# Minibinder variants against NirD

The target is NirD, the small subunit of nitrite reductase from Actinomycetes.

Target sequence: MTPVCPLDRLVPERGVAVLVGGHQVALFRVTDPATGEDRVHAVSHLDPFSGAHVMARGIVGSSGERVTVASPMYKQVFDLATGACLTEPDVRLPVWPTRILEGLVHVADRPAEQPVDPSLDPSAALAAATP

Starting binder: PRRPLEGFPGIEYEKIGDRLFLFMEFADGTPMIISIPMKSPSFLEEMRRAILLVQPDYSEEAIEAILEKAAQ

Here is the predicted structure of the unmutated complex.
Amino acid sequence: MTPVCPLDRLVPERGVAVLVGGHQVALFRVTDPATGEDRVHAVSHLDPFSGAHVMARGIVGSSGERVTVASPMYKQVFDLATGACLTEPDVRLPVWPTRILEGLVHVADRPAEQPVDPSLDPSAALAAATP
Amino acid sequence: PRRPLEGFPGIEYEKIGDRLFLFMEFADGTPMIISIPMKSPSFLEEMRRAILLVQPDYSEEAIEAILEKAAQ
Repeated sequence: MTPVCPLDRLVPERGVAVLVGGHQVALFRVTDPATGEDRVHAVSHLDPFSGAHVMARGIVGSSGERVTVASPMYKQVFDLATGACLTEPDVRLPVWPTRILEGLVHVADRPAEQPVDPSLDPSAALAAATP
Repeated sequence: PRRPLEGFPGIEYEKIGDRLFLFMEFADGTPMIISIPMKSPSFLEEMRRAILLVQPDYSEEAIEAILEKAAQ
């Protein structure tokens, strides 16, 4: 993991863009109201619907127990923990593992999930070709 | 504390440990933070690429001249 941002430079629920491994990644600091603990979510800054790097300007919200972000462009809503699009189940926003260490936000070099290699699994190839 | 980056209005930096953090803003107002290891042999190149990413209208030659002067 690489230190990308001092934690105290993140305003809760306001996104900030960073660079990780050549990707623009949007960081969101979210405070758990029950525990007072901070979590930082890292998602792709690239909005998969608009093709624009705008996700850091997204609006943080909730859907049940999920913490979400809505794209400023077309208002699709993504689960910040998993990247799942709540309005289009076939679409995912890439998510990077994060950690807070010594007042710095660290982000993994790669997103938490990888696209399935179509050459190894014909069923996954059909699913990958659908989105 | 954040300090202004000489020659680049609106860009600030902060040194923490062996890293430099650049604090920038895209034209649309999105804040951008770039983390660069200060001991990197490509430090000035990483600075240049970060600045061009946020403000692509700068000429590469102008950025290089300002950064080379600041490195003296």

All structures and outcomes here come from computational prediction, and none has been measured in the lab.

## The loops and the paired strand

Trial 1 makes the binder replacements A27->E + M38->I and ranks about level with the starting design. Both positions lie in loops, and neither keeps a steady contact with the target before or after. The starting design remains the template, meaning the best design so far, on which each trial is built and against which it is compared.

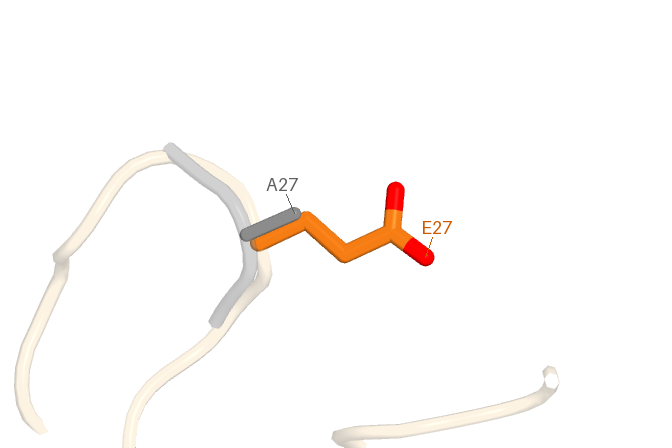
A27->E on the binder has no target residue near enough to draw; close-ups show the old side chain in gray, the new one in orange and any target residues in blue. Dashes in these pictures mark polar contacts in a single prediction; only those that persist from model to model count as bonds in the text.

Trial 2, R2->A + I33->L, leaves the ranking essentially unchanged. Binder position 33 lies in the third strand, which pairs with the target through backbone hydrogen bonds to target A17. Leucine keeps that pairing and rests against target C5, where isoleucine meets target V16. Alanine at loop position 2 removes a positive charge beside target R9, whose salt bridge moves from binder E14 to E12. Nearby packing also shifts, with no net benefit.

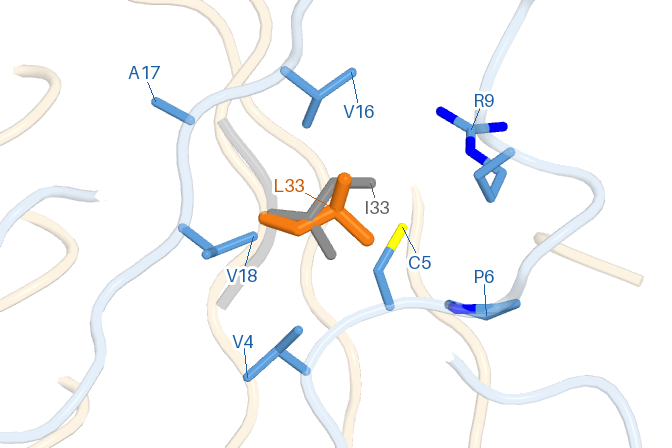
The binder's I33->L among target V4, C5, P6, R9, V16, A17 and V18.

## The hydrophobic patch and its rim

Trial 3, R19->W + D28->M, ranks lower than the template. Tryptophan in the binder's second strand keeps the arginine's contact with target P3 and also reaches target T2. Methionine at loop position 28 cannot form the aspartate's salt bridge to target R57, and binder P31 loses its packing against target V16. The missing charge pair is a plausible cause, though neither replacement is tested alone.

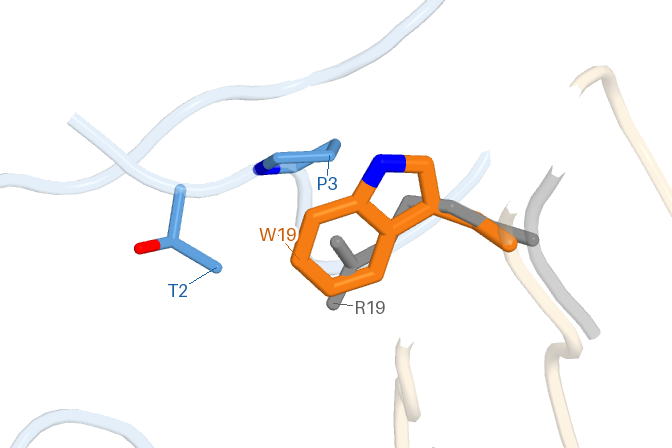
The binder's R19->W beside target T2 and P3.

In trial 4, F21->L + M32->Q is expected to reduce affinity sharply. In the template, binder F21 in the second strand covers target V4, C5, P6 and L104, while binder M32 in the third lies along target A17, V18 and L19. The variant cannot be placed reliably on the target, so its contacts are unknown. Shrinking one side chain and making the other polar probably removes too much hydrophobic packing, but their shares cannot be separated.

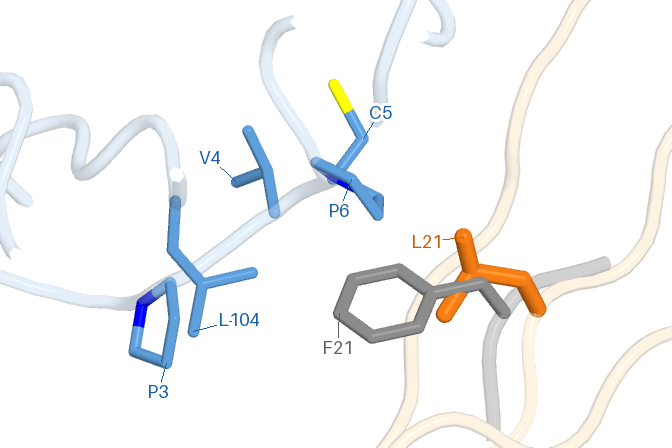
The binder's F21->L with target P3, V4, C5, P6 and L104.

Trial 5, R2->T + Y58->R, ranks higher and becomes the template. Binder R2 sits against target R9, bringing like charges together, whereas the neutral threonine only grazes it. Loop position 58 makes no lasting target contact with either side chain, and the salt bridge from binder E14 to target R9 disappears. Relief of repulsion may contribute, but alanine also removes the charge in trial 2 without a gain, so that explanation is incomplete.

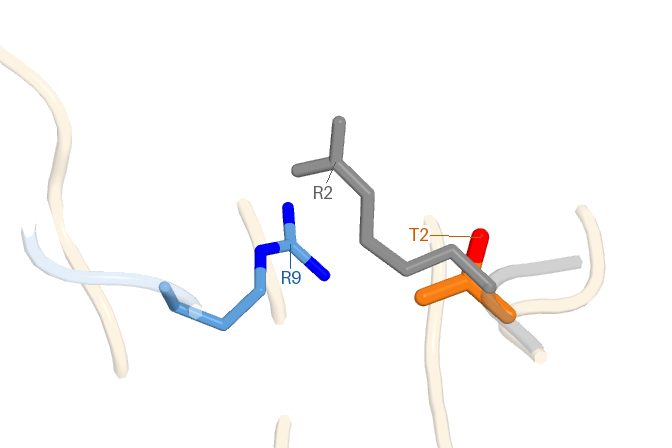
The binder's R2->T next to target R9.

## Side chains along the paired strand

With M32->R + S35->N, trial 6 ranks far lower. The template's M32 lies against target A17 and V18, and its S35 touches target V4 and hydrogen-bonds to the backbone of target P3. The prediction yields no dependable bound arrangement for the variant. As in trial 4, a polar side chain at position 32 may suit this nonpolar surface poorly, although disturbing the serine's hydrogen bond could also matter.

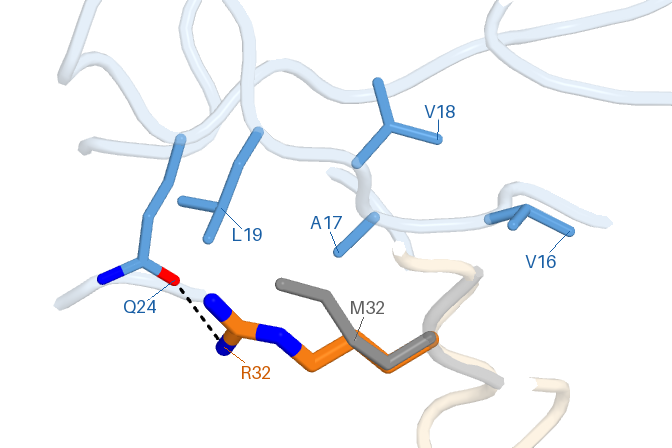
The binder's M32->R with target V16, A17, V18, L19 and Q24.

Trial 7, F26->L + I33->V, has little effect on predicted affinity. Valine, branched like isoleucine and well suited to a strand, preserves the contacts with target C5 and V16 and the backbone bond to target A17. Binder position 26 stays marginal, with phenylalanine brushing target A17 and Q24 and leucine brushing target Q24 and H45. The template is kept.

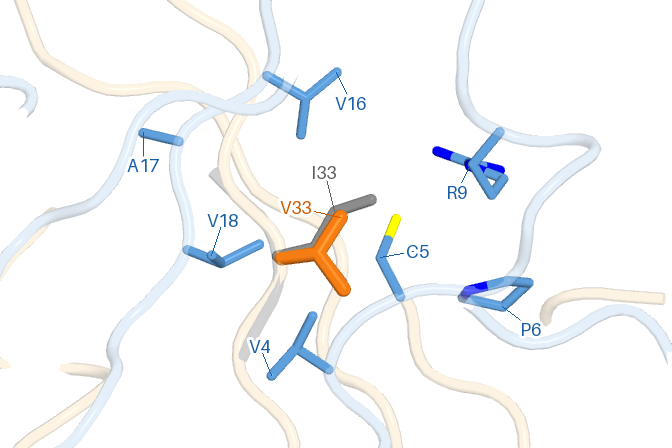
The binder's I33->V near target C5, V16, A17 and their neighbors.

Trial 8 introduces P31->K + I33->F and ranks lower. Both positions keep their backbone bonds to target A17 and their packing against target V16, and the phenylalanine additionally reaches target R9. Lost contacts therefore do not explain the drop. One possibility is that the lysine brings an unfavorable positive charge near target R9.

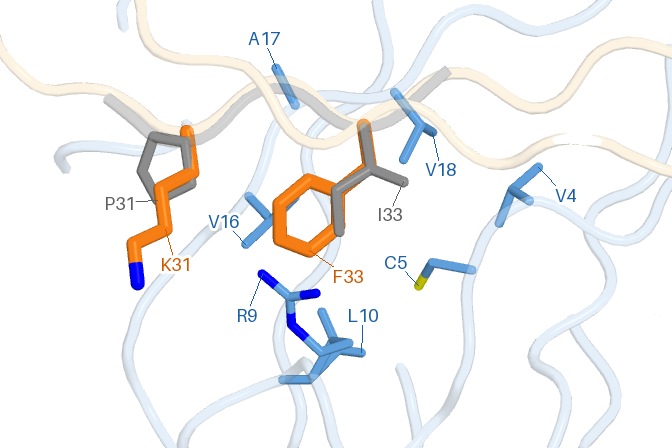
The binder's P31->K + I33->F with target residues including C5, R9, V16 and A17.

For trial 9, P31->Y + M32->W, the ranking holds steady and the template stays. Tyrosine keeps the proline's contacts and adds a hydrogen bond to target R9. Tryptophan extends beyond target A17 and V18 to L19, Q24 and H45. There appears to be room for large aromatic side chains here, but the wider contact brings no predicted advantage.

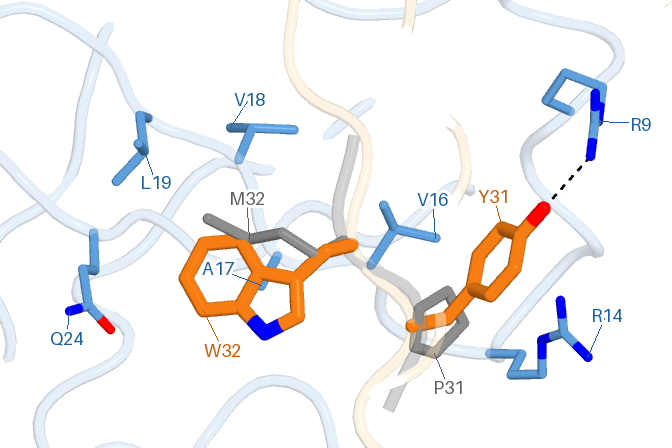
The binder's P31->Y + M32->W with target R9, R14, V16, A17, V18, L19 and Q24.

## The surface around target P6 and R9

Trial 10, I16->V + R19->M, is expected to reduce affinity. In the binder's first strand, I16 spans target P6 and L104, while the shorter valine reaches only L104. Methionine retains the arginine's contact with target P3, and binder E14 regains its salt bridge to target R9. Thinner packing at target P6 may be responsible, though the loss of binder R19, shared with trial 3, is also a candidate.

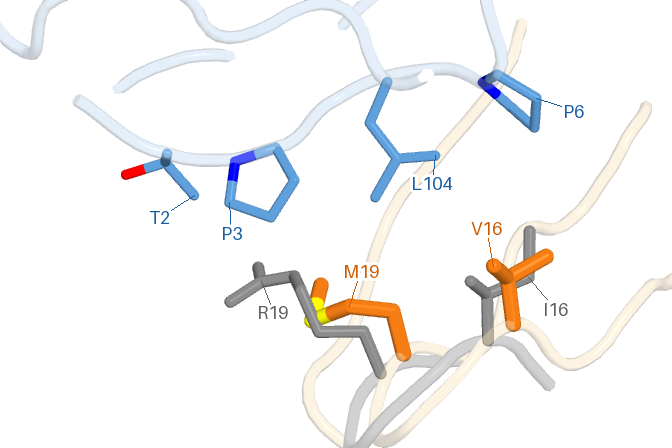
The binder's I16->V + R19->M beside target T2, P3, P6 and L104.

In trial 11, F23->Y + F26->Y ranks below the template. Each replacement adds a hydroxyl to the binder's second strand. Y23 keeps the phenylalanine's contact with target R9 but loses target P6, while Y26 engages target A17 and Q24 more fully and hydrogen-bonds to Q24. Binder I16 also loses target L104, and binder M32 loses target V18. The new polar contact may not make up for this scattered loss of packing.

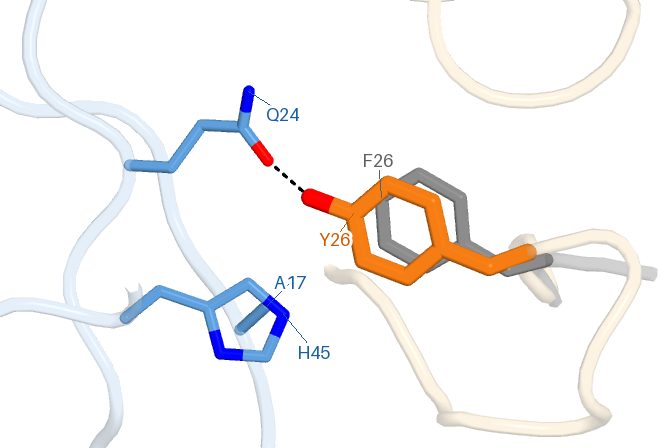
The binder's F26->Y with target A17, Q24 and H45.

Trial 12, T2->N + I33->Y, ranks on a par with the template and is not carried forward. Asparagine gives up the threonine's faint contact with target R9. Tyrosine keeps the isoleucine's contacts and reaches target R9, which also gains a salt bridge to binder E12. This tolerance of a ring at position 33 suggests, without proving, that lysine is the costlier replacement in trial 8.

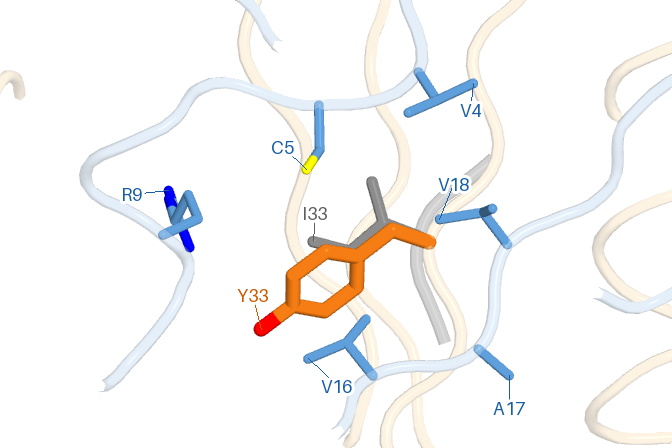
The binder's I33->Y among target V4, C5, R9, V16, A17 and V18.

## The two sides of the paired strand and the outer positions

Trial 13, M32->L + I34->A, is expected to enhance affinity, and both replacements enter the template. Leucine keeps the methionine's contacts with target A17 and V18 and adds target L19, from which the shortened binder residue 34 largely withdraws. Between them, binder I33 trades target C5 for R9. Leucine may fit this nonpolar stretch better with a small neighbor, but the gain can only be assigned to the pair.

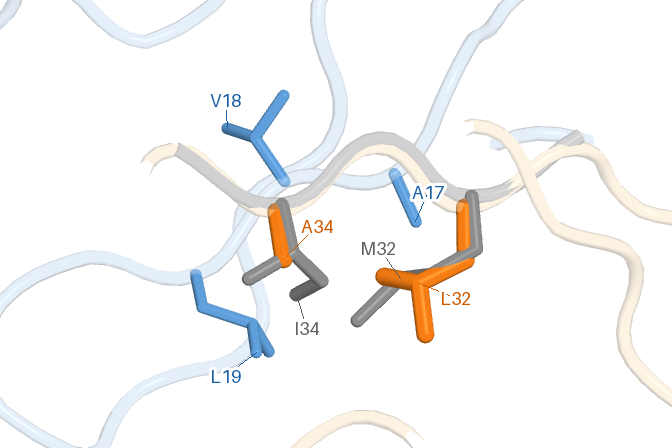
The binder's M32->L + I34->A with target A17, V18 and L19.

Trial 14, D18->S + F23->Y, makes no appreciable difference to the ranking, so the template stands. Binder loop position 18 has no stable target contact in either form. Y23 again keeps target R9 and loses target P6. That loss is evidently tolerable here, so the drop in trial 11 may depend on F26->Y or on the earlier template.

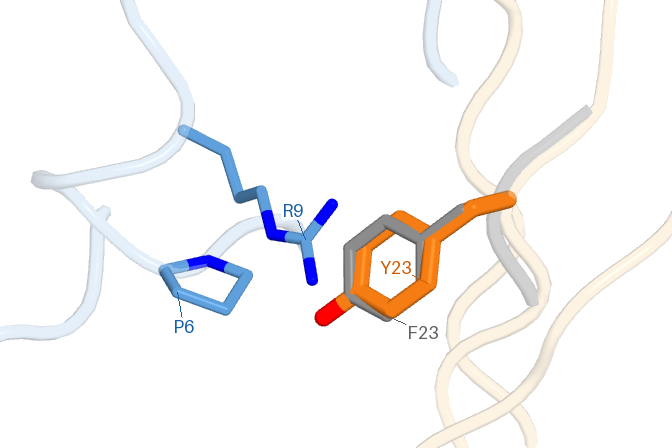
The binder's F23->Y beside target P6 and R9.

With L53->M + I63->V, trial 15 also ranks about the same, and neither replacement is kept. Methionine in the binder's first helix retains the leucine's contact with target L19 and extends to target Q24. Position 63, in the second helix, stays out of steady contact. Either hydrophobic side chain at position 53 seems adequate to cover target L19.

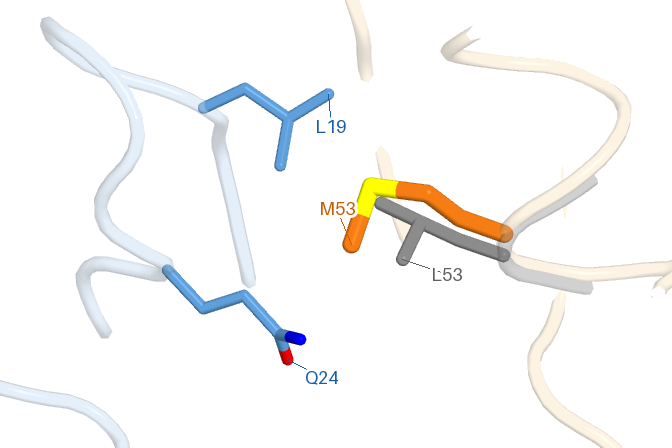
The binder's L53->M near target L19 and Q24.

Trial 16, P1->S + I66->A, ranks higher and takes over as the template. Neither the binder's first residue nor position 66 in its second helix holds a target contact before or after. Elsewhere, contact with target C5 passes from binder F21 to I33. The contacts do not explain the gain, which may reflect an indirect effect on the binder's fold.

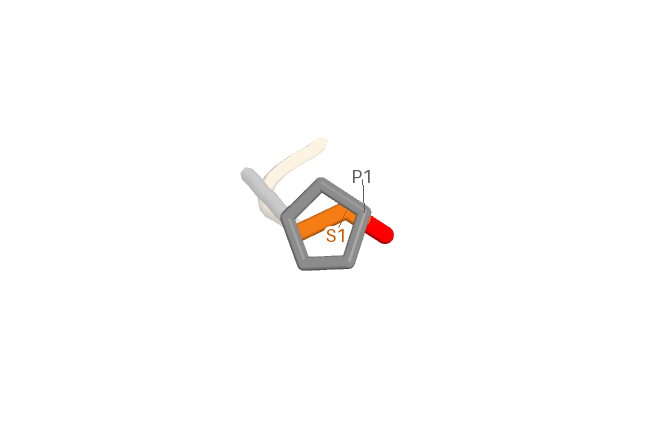
The binder's P1->S, with no target residue close enough to show.

Trial 17, F23->E + I33->T, ranks lower. Glutamate forms a salt bridge with target R9 but gives up the phenylalanine's packing against target P6. Threonine keeps the backbone bond to target A17 while losing the isoleucine's contacts with target C5, R9 and V16. Although binder F21 picks up target C5 and L104, the new charge pair appears to be a poor exchange for the lost nonpolar packing.

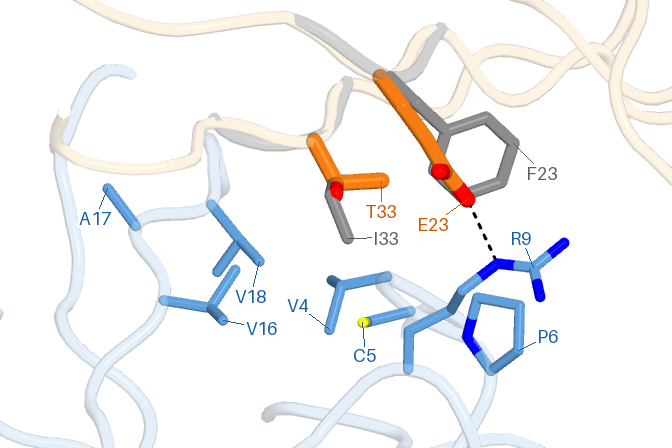
The binder's F23->E + I33->T with target residues including C5, P6, R9, V16 and A17.

## The interface as a whole

The best design is the one from trial 16, which ranks far higher than the start and has a confidently predicted interface. It carries P1->S + R2->T + M32->L + I34->A + Y58->R + I66->A.

Final binder: STRPLEGFPGIEYEKIGDRLFLFMEFADGTPLIASIPMKSPSFLEEMRRAILLVQPDRSEEAIEAALEKAAQ

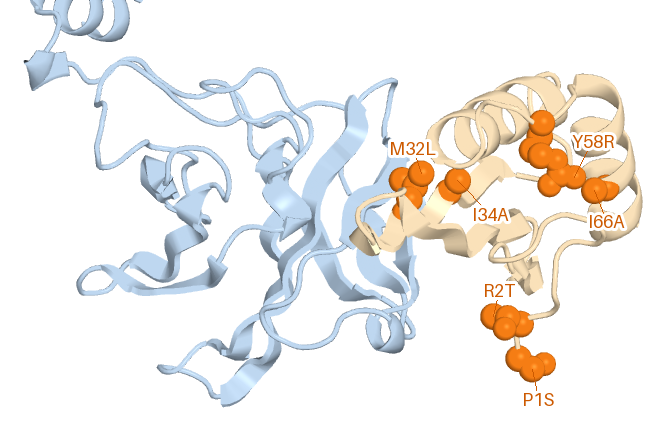
The final complex, with the target in pale blue, the binder in pale orange and side chains that differ from the start as orange spheres.

The predictions favor a binder strand whose positions 31 and 33 pair with the backbone of target A17, with hydrophobic side chains around it. Binder position 32 suits a nonpolar residue against target A17, V18 and L19: leucine, together with alanine at 34, ranks best, and methionine and tryptophan are accommodated. Position 33, facing target C5, R9 and V16, accepts isoleucine, leucine, valine or tyrosine in the combinations tried. Binder I16, F21 and F23 together cover target V4, P6 and L104, and leucine or methionine at binder position 53 covers target L19.

At the rim, the favored designs keep binder D28 paired with target R57, binder S35 bonded to the backbone of target P3, and binder R19 against that same proline. They also carry a neutral residue at position 2, near target R9.

Because the replacements come in pairs, the cautions are inferences. The predictions weigh most heavily against variants with a polar or charged residue at binder position 32. They also disfavor combinations that shrink positions 16 or 21, replace R19 or D28, put lysine at 31, or make 23 and 33 polar together. Across these variants, preserving hydrophobic packing appears to count for more than adding a hydrogen bond or salt bridge.